Client: What is the target, and where does the binder sit?

Consultant: It is VorD, a subunit of an archaeal ketoisovalerate oxidoreductase. The binder, an antibody Fv, is modelled on a site combining hydrophobic side chains, exposed backbone and an acidic loop.

Client: Here is the target: MFILSSAVSISMAKDKKLVQSTNCNGCGICVTVCPTNTKLSKAEDFDIEAAKLAIHVTNGNAVIDYEACIACGICSKNCPVGSLTMVQI

And the starting design: VH: QVQLQQSGPRLVRPSQTLSLTCAISGDSLSDTEYSWSWIRQSPSRGLEWLGRTQILFPWANKYAVSVESRITVNPDTSRNQFTLQLNSVTPEDTALYYCARRRTREDKDRVFNYWGQGTLVTVSS VL: QSALTQPASVSGSPGQSITISCTGTSSDVKLDKDLHWYQQHPDKAPKVLLYEVSKRASGVSSRFSGSKSGNTASLTISGLQAEDQADYHCQSSLKGGIYVFGGGTKLTVL

Predicted complex (target, then binder):
Amino acid sequence: MFILSSAVSISMAKDKKLVQSTNCNGCGICVTVCPTNTKLSKAEDFDIEAAKLAIHVTNGNAVIDYEACIACGICSKNCPVGSLTMVQI
Amino acid sequence: QVQLQQSGPRLVRPSQTLSLTCAISGDSLSDTEYSWSWIRQSPSRGLEWLGRTQILFPWANKYAVSVESRITVNPDTSRNQFTLQLNSVTPEDTALYYCARRRTREDKDRVFNYWGQGTLVTVSS
Amino acid sequence: QSALTQPASVSGSPGQSITISCTGTSSDVKLDKDLHWYQQHPDKAPKVLLYEVSKRASGVSSRFSGSKSGNTASLTISGLQAEDQADYHCQSSLKGGIYVFGGGTKLTVL
Repeated sequence: MFILSSAVSISMAKDKKLVQSTNCNGCGICVTVCPTNTKLSKAEDFDIEAAKLAIHVTNGNAVIDYEACIACGICSKNCPVGSLTMVQI
Repeated sequence: QVQLQQSGPRLVRPSQTLSLTCAISGDSLSDTEYSWSWIRQSPSRGLEWLGRTQILFPWANKYAVSVESRITVNPDTSRNQFTLQLNSVTPEDTALYYCARRRTREDKDRVFNYWGQGTLVTVSS
Repeated sequence: QSALTQPASVSGSPGQSITISCTGTSSDVKLDKDLHWYQQHPDKAPKVLLYEVSKRASGVSSRFSGSKSGNTASLTISGLQAEDQADYHCQSSLKGGIYVFGGGTKLTVL
């Protein structure tokens, strides 16, 4: 198809990408503040066991779904340990 | 090591609220990998799933139809515990109550594999 | 409503094979990947015996096997032993993330 699928991600995020370091404490604040996750959680048929969250916690660490993440940076601003940052690409 | 420790009263009078607490150690309620349920057992109905919470999205809790008008499950991440509140109890609510953990995201682990010790609650005048 | 039906009791003698049935009463009951069996000894919480119809949990003897046909799942215990005397529960899901248990079966070893 197009290499523009990467460019579509970038144009939504203005050349920024969410990255994480190894100091995550698994608190889940990023999951609750993520606007993509919040929208999913308010759907009538929301089921946490089936939902495709943009960011979630597994084995005590945040995991980012880059296809769903819009690179808005809200989770980065709210991370209490600074494990999530926005990086220029 | 994951452990679920239950606490709460063993005798509740009809029309009152049954409240039980499940405290978790060796695991975190904030993980989205698990869901946390209350299950009760009686001779007449066997095991009966009552409801579950996903801590981070409590508005999305699920409850069994039989109790959905009377039940609330409340997470408390600061104490790493969750509670059952069952309103307007009758003698039909007499049962052994368990809390239990279920994995949400892996097919082969989607069983209730950790259970509390159980709390026998009697609803009687 | 009762979504999974089990016989209330089953009995057998040591060395025999017995089967415990679990029948779905609604098309919404998942008897495939969400069908599990739990064993419960007196005064203990249930523990996983079989999951996903036929897969044995860690440490479970090969004497325990599971199958399904139509809307009925079956737990078979071969070479029955005294320690198999327990309650057995099937569990599955309904749509919308609702979990259901069967009524339970008391196995008596004669």

Consultant: Structures and outcomes alike come from comparing computed models, not from measurement. Numbering is sequential along each chain. Binder residues are marked VH or VL; unmarked ones are the target's.

Client: Which way does affinity move with VH tryptophan 59 to histidine?

Consultant: It is predicted to stay about level, so the start remains the running best. Both rings touch Ser41 and hydrogen-bond to its backbone. Histidine also bonds to its side chain, without evident benefit.

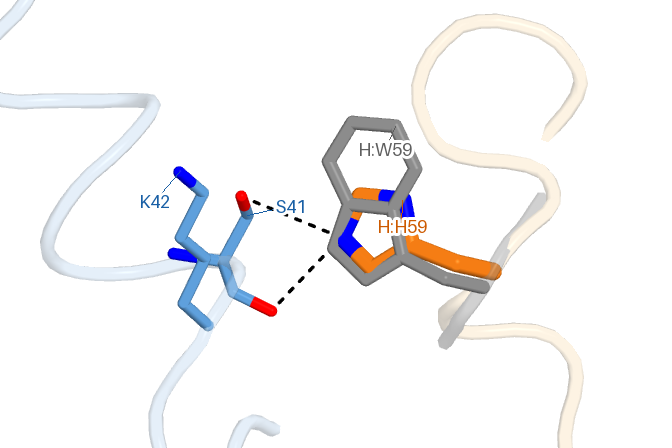
VH tryptophan 59 (gray) to histidine (orange), beside target Ser41 and Lys42 (blue). Each close-up shows one of several predicted models, with close polar atoms joined by dashes; the text follows the consensus of the predictions, so the two can differ.

Client: Can VH arginine 52 to leucine with VH phenylalanine 57 to methionine out-bind the running best?

Consultant: No, it is predicted to fall short. VH Arg52 pairs with Asp47, and VH Phe57 nestles among Val31, Ser41, Phe46 and Ile48. The variant cannot be placed reliably, and either mutation could be responsible.

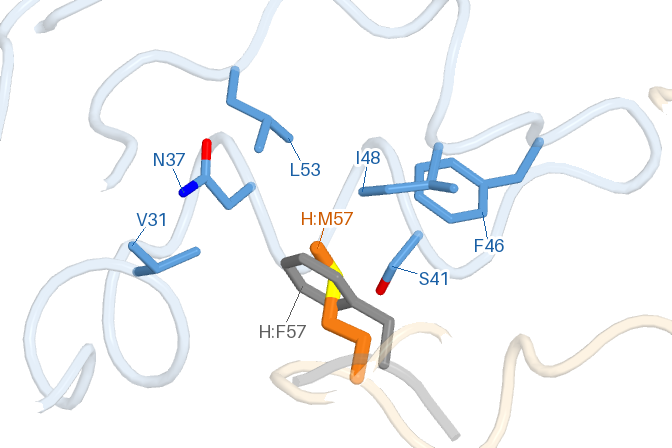
VH phenylalanine 57 to methionine, with target Val31, Phe46 and Ile48.

Client: What do VH leucine 29 to isoleucine and VH glutamate 33 to valine do to affinity?

Consultant: They lower predicted affinity. VH Leu29 has no lasting contact, and VH Glu33 only grazes Val57, Thr58 and Asn59. With the new arrangement uncertain, contacts don't explain the drop.

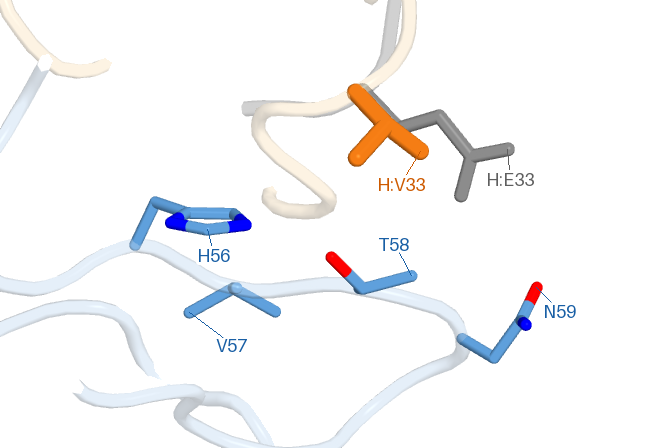
VH glutamate 33 to valine, near target Val57, Thr58 and Asn59.

Client: Would VH threonine 104 to isoleucine be worth keeping?

Consultant: Yes, predicted binding improves, making this the running best. Threonine touches Glu49; the larger, nonpolar isoleucine also reaches Ile48, probably burying more hydrophobic surface. Meanwhile VH Glu33 settles against Val57 and bonds to the Gly60 backbone, although VH Thr32 loses contacts and VH Arg52 loses its salt bridge.

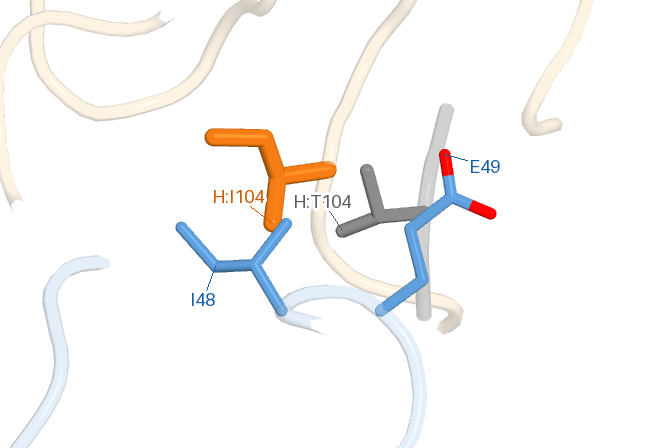
VH threonine 104 to isoleucine, beside target Ile48 and Glu49.

Client: Where does affinity go with VH phenylalanine 57 to histidine, VH arginines 102 and 110 to lysine, and VL tyrosine 99 to asparagine?

Consultant: Sharply downward, in the prediction. VH Phe57 normally covers the hydrophobic patch, while both arginines and the tyrosine converge on Glu49. No dependable structure emerges, but keeping the positive charges evidently cannot rescue this combination.

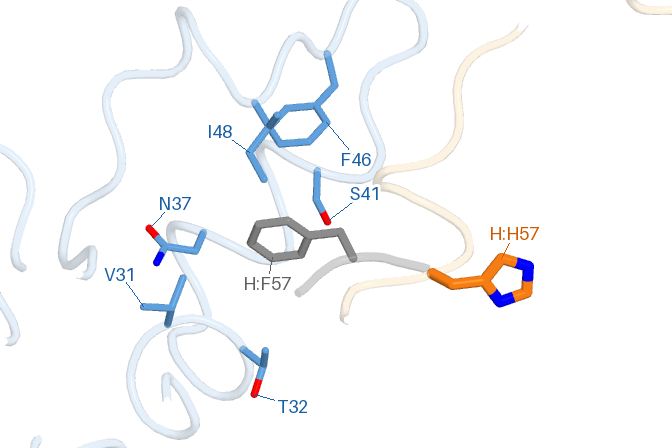
VH phenylalanine 57 to histidine, overlaid on the earlier pose near target Val31, Phe46 and Ile48.

Client: Can VH glutamate 33 to threonine, VH alanine 60 to leucine, VH isoleucine 104 to threonine and VL leucine 31 to isoleucine beat the running best?

Consultant: No, predicted binding falls far short, and the placement is uncertain. This undoes the helpful isoleucine, removes the glutamate bonding to the Asn59 and Gly60 backbone, and may crowd Phe46, which VH Ala60 touches. VL Leu31 has no regular contact to lose.

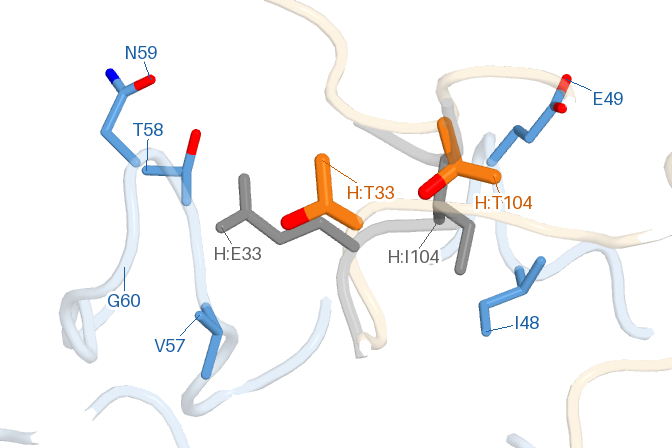
VH glutamate 33 and isoleucine 104 to threonine, overlaid on the earlier pose near target Ile48, Glu49 and Asn59.

Client: What happens with VH leucine 56 to lysine, VH phenylalanine 57 to proline, VH arginine 102 to lysine and VH isoleucine 104 to valine?

Consultant: Predicted affinity drops steeply. The binder shifts: VH Pro57 takes over Val31 and Thr32, while VH Lys56 lies against Phe46 and Ile48, plausibly poor company for a charge. VH Lys102 keeps the Glu49 salt bridge, but VH Val104 misses Ile48 and VH Glu33 loses its bonds to the target backbone.

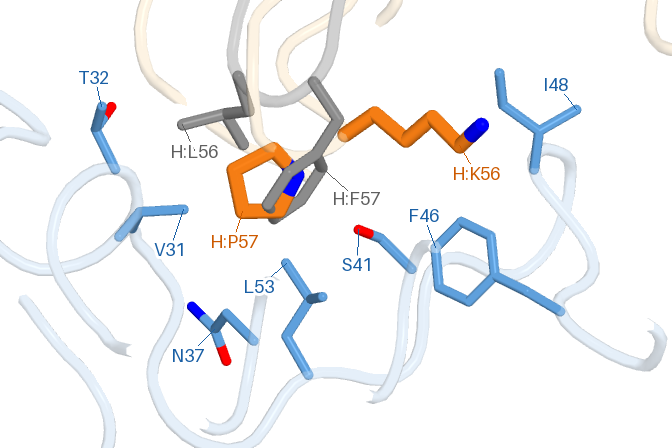
VH phenylalanine 57 to proline and leucine 56 to lysine, with target Val31, Phe46 and Ile48.

Client: Are VH leucine 56 to tyrosine, VH arginine 110 to leucine, VL lysine 95 to histidine and VL glycine 96 to methionine worth adopting?

Consultant: No, modelled binding declines. VH Tyr56 trades Thr32 and Ile48 for Gly28, uncharged VH Leu110 lets go of Glu49, and VH Glu33 again loses its hydrogen bonds. VL Met96 gains contact with Asp47 and Ala50, apparently too little compensation; VL position 95 stays uninvolved.

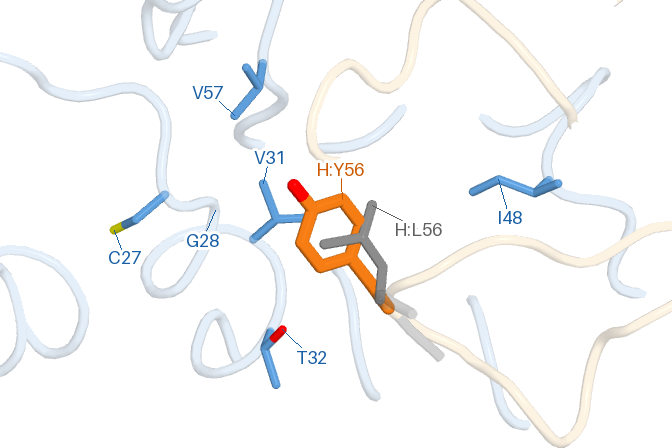
VH leucine 56 to tyrosine, near target Gly28, Val31, Thr32 and Ile48.

Client: Which way does affinity move with VH aspartate 31 to asparagine and VH glutamate 106 to aspartate?

Consultant: Upward, by prediction, so both join the running best. Neither position engages firmly before or after, though VH Asp106 brushes Glu49. Hydrogen bonds appear from VH Thr32 to the Gly26 backbone and from the VH Leu56 backbone to target Thr32, while other contacts fade. The benefit may be indirect, and cannot be assigned to either mutation.

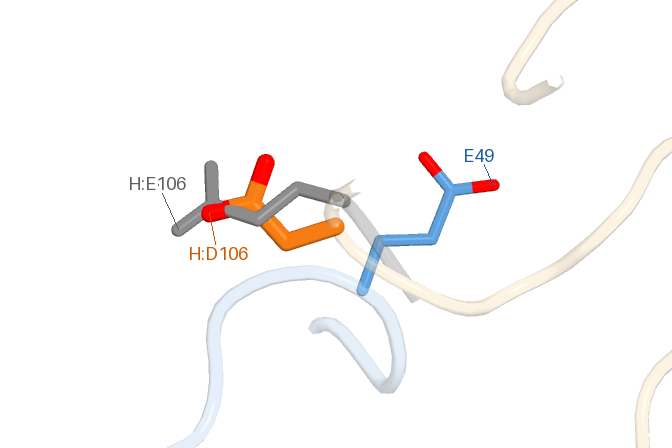
VH glutamate 106 to aspartate, near target Glu49.

Client: On this background, can VH tryptophan 59 to histidine out-bind the running best?

Consultant: No, the prediction is roughly a tie, so tryptophan stays. Histidine adds a bond to the Ser41 backbone but gives up contact with Lys42, perhaps an even exchange.

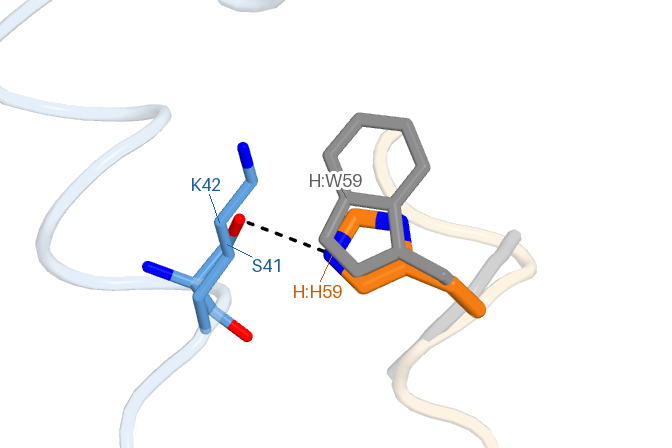
VH tryptophan 59 to histidine, with target Ser41 and Lys42.

Client: What do VH glutamate 33 to leucine, VH arginine 103 to asparagine, VH arginine 110 to histidine and VL tyrosine 99 to isoleucine do?

Consultant: They greatly lower computed affinity. VH Leu33 still touches Thr58, but its side chain cannot hydrogen-bond. Glu49 loses its salt bridge to VH Arg110 and its hydrogen bond to VL Tyr99. VH position 103 remains marginal, so those polar losses seem the likelier cause.

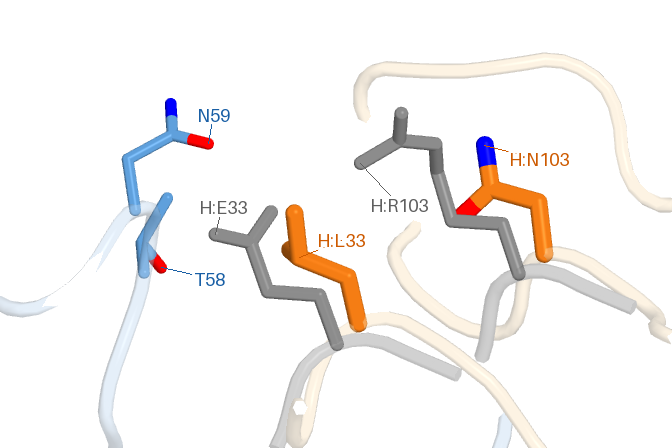
VH glutamate 33 to leucine and arginine 103 to asparagine near target Thr58 and Asn59, with the old binder overlaid on the new pose.

Client: Would VH glutamate 33 to valine with VH arginine 105 to glycine be worth keeping?

Consultant: No, predicted binding declines severely. Valine retains Val57 but forfeits Thr58 and the bonds to the Asn59 and Gly60 backbone. Glycine has no side chain to replace arginine against His56. Both losses may matter.

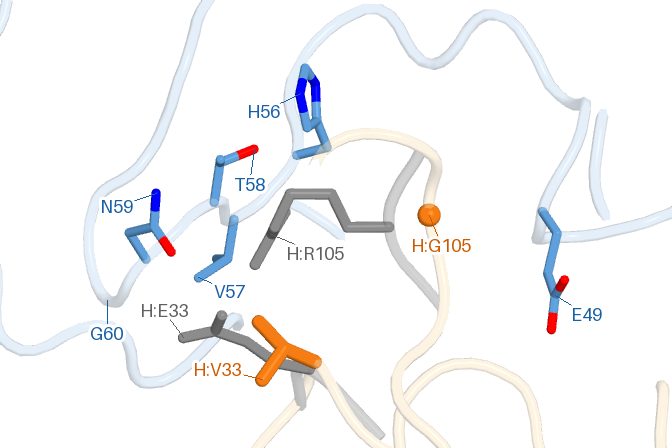
VH glutamate 33 to valine and arginine 105 to glycine, with target His56, Val57, Asn59 and Gly60.

Client: Where does affinity go with VL lysine 30 to arginine?

Consultant: Essentially nowhere, as predicted here, and the running best stands. Arginine forms a salt bridge with Asp47 that lysine lacks. The cost of taking those charges out of water may cancel the gain.

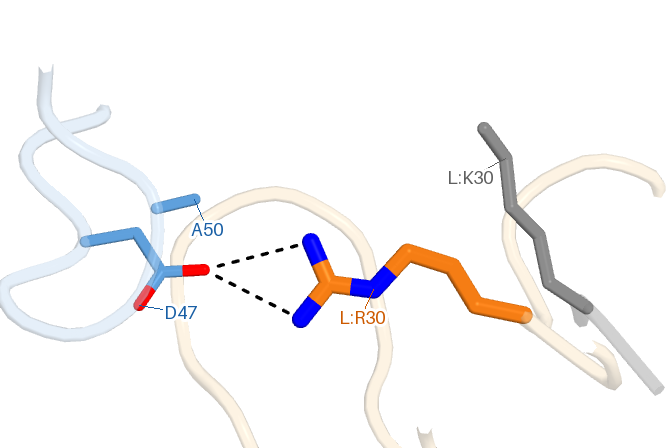
VL lysine 30 to arginine, near target Asp47 and Ala50.

Client: Can VH tyrosine 34 to leucine, VH tryptophan 59 to histidine, VH arginine 103 to histidine and VL lysine 30 to arginine out-bind the running best?

Consultant: Yes, this design is predicted to, and all four carry forward. VH His59 bonds to Ser41's backbone and side chain, and VL Arg30 pairs with Asp47, yet each alone is neutral. VH positions 34 and 103 make little or no contact either way, so the source of the gain is unclear.

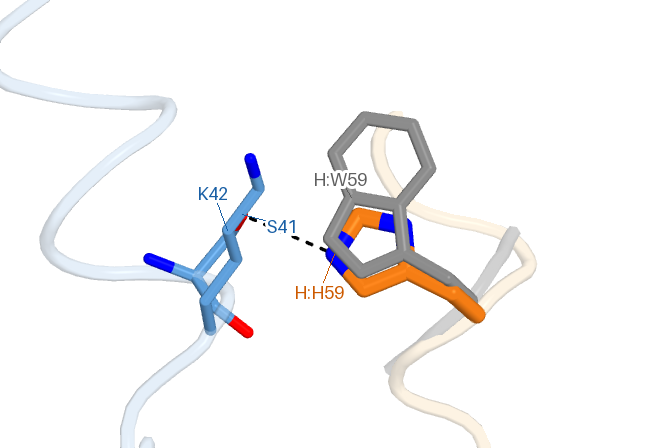
VH tryptophan 59 to histidine, beside target Ser41 and Lys42.

Client: What does VH aspartate 107 to glutamate do?

Consultant: Nothing meaningful; expected affinity holds steady, and aspartate stays. The charge is unchanged, and neither side chain consistently reaches the target.

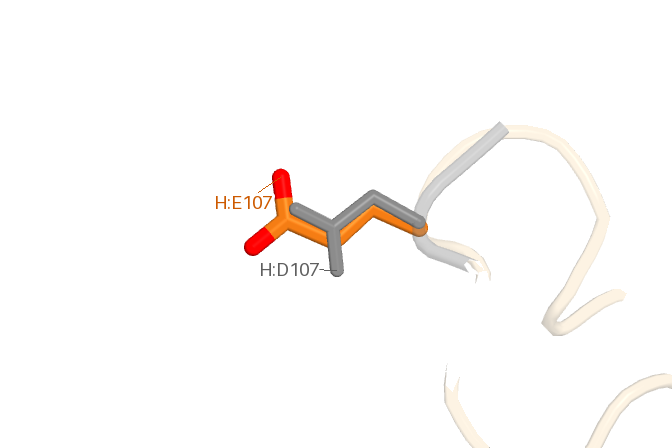
VH aspartate 107 to glutamate, with no target residue close enough to show.

Client: Are VH arginine 102 to proline and VH aspartate 106 to asparagine worth adopting?

Consultant: No, modelled binding is far weaker. Proline cannot maintain the Glu49 salt bridge and may distort the loop; VL Tyr99 also stops resting against Glu49. VH position 106 loses only a glancing contact with Asn59, making proline the likelier cause.

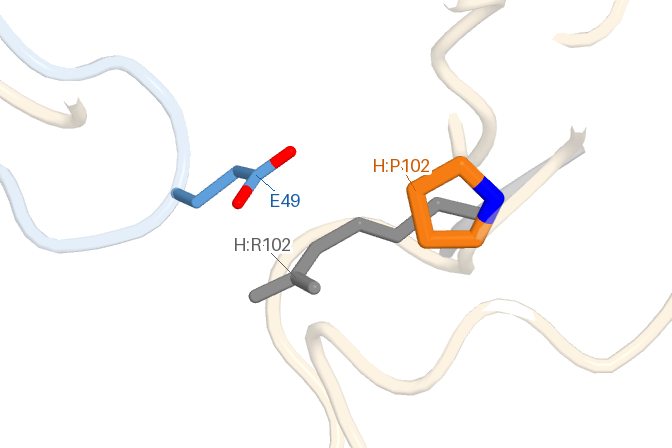
VH arginine 102 to proline, beside target Glu49.

Client: Which design is best overall?

Consultant: The one carrying VH Asn31, Leu34, His59, His103, Ile104 and Asp106, plus VL Arg30. Its interface is confidently modelled, and its predicted binding is far better than the start's: VH: QVQLQQSGPRLVRPSQTLSLTCAISGDSLSNTELSWSWIRQSPSRGLEWLGRTQILFPHANKYAVSVESRITVNPDTSRNQFTLQLNSVTPEDTALYYCARRHIRDDKDRVFNYWGQGTLVTVSS VL: QSALTQPASVSGSPGQSITISCTGTSSDVRLDKDLHWYQQHPDKAPKVLLYEVSKRASGVSSRFSGSKSGNTASLTISGLQAEDQADYHCQSSLKGGIYVFGGGTKLTVL

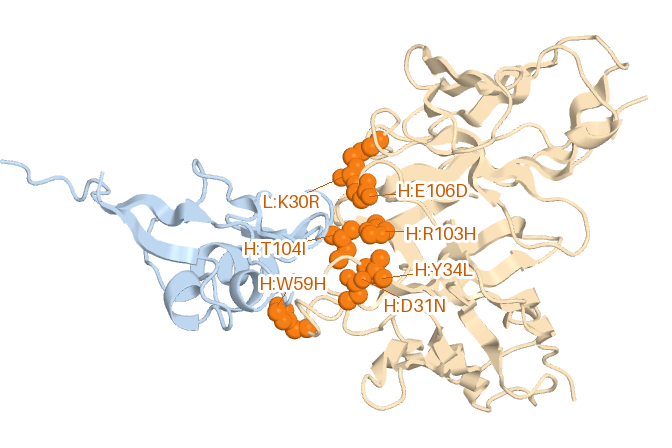
The final complex, with the target pale blue, the binder pale orange and side chains that differ from the start as orange spheres.

Client: What does this target want from a binder?

Consultant: The predictions favor nonpolar cover over Val31, Phe46 and Ile48, supplied by VH Leu56, aromatic VH Phe57, small VH Ala60 and VH Ile104. They favor surrounding Glu49 with positive VH Arg102 and Arg110 and the hydroxyl of VL Tyr99. They also favor VH Glu33 bonding to the Asn59 and Gly60 backbone, and the long VH Arg105 against His56.

Only VH Ile104 shows a benefit in isolation; the other preferences are inferred from contacts and combined mutations. VH positions 59 and 107 and VL position 30 tolerate the swaps tried, and an extra polar contact need not help. The predictions argue against putting charge on the hydrophobic patch, stripping Glu49 of its partners, or making VH position 33 short or nonpolar.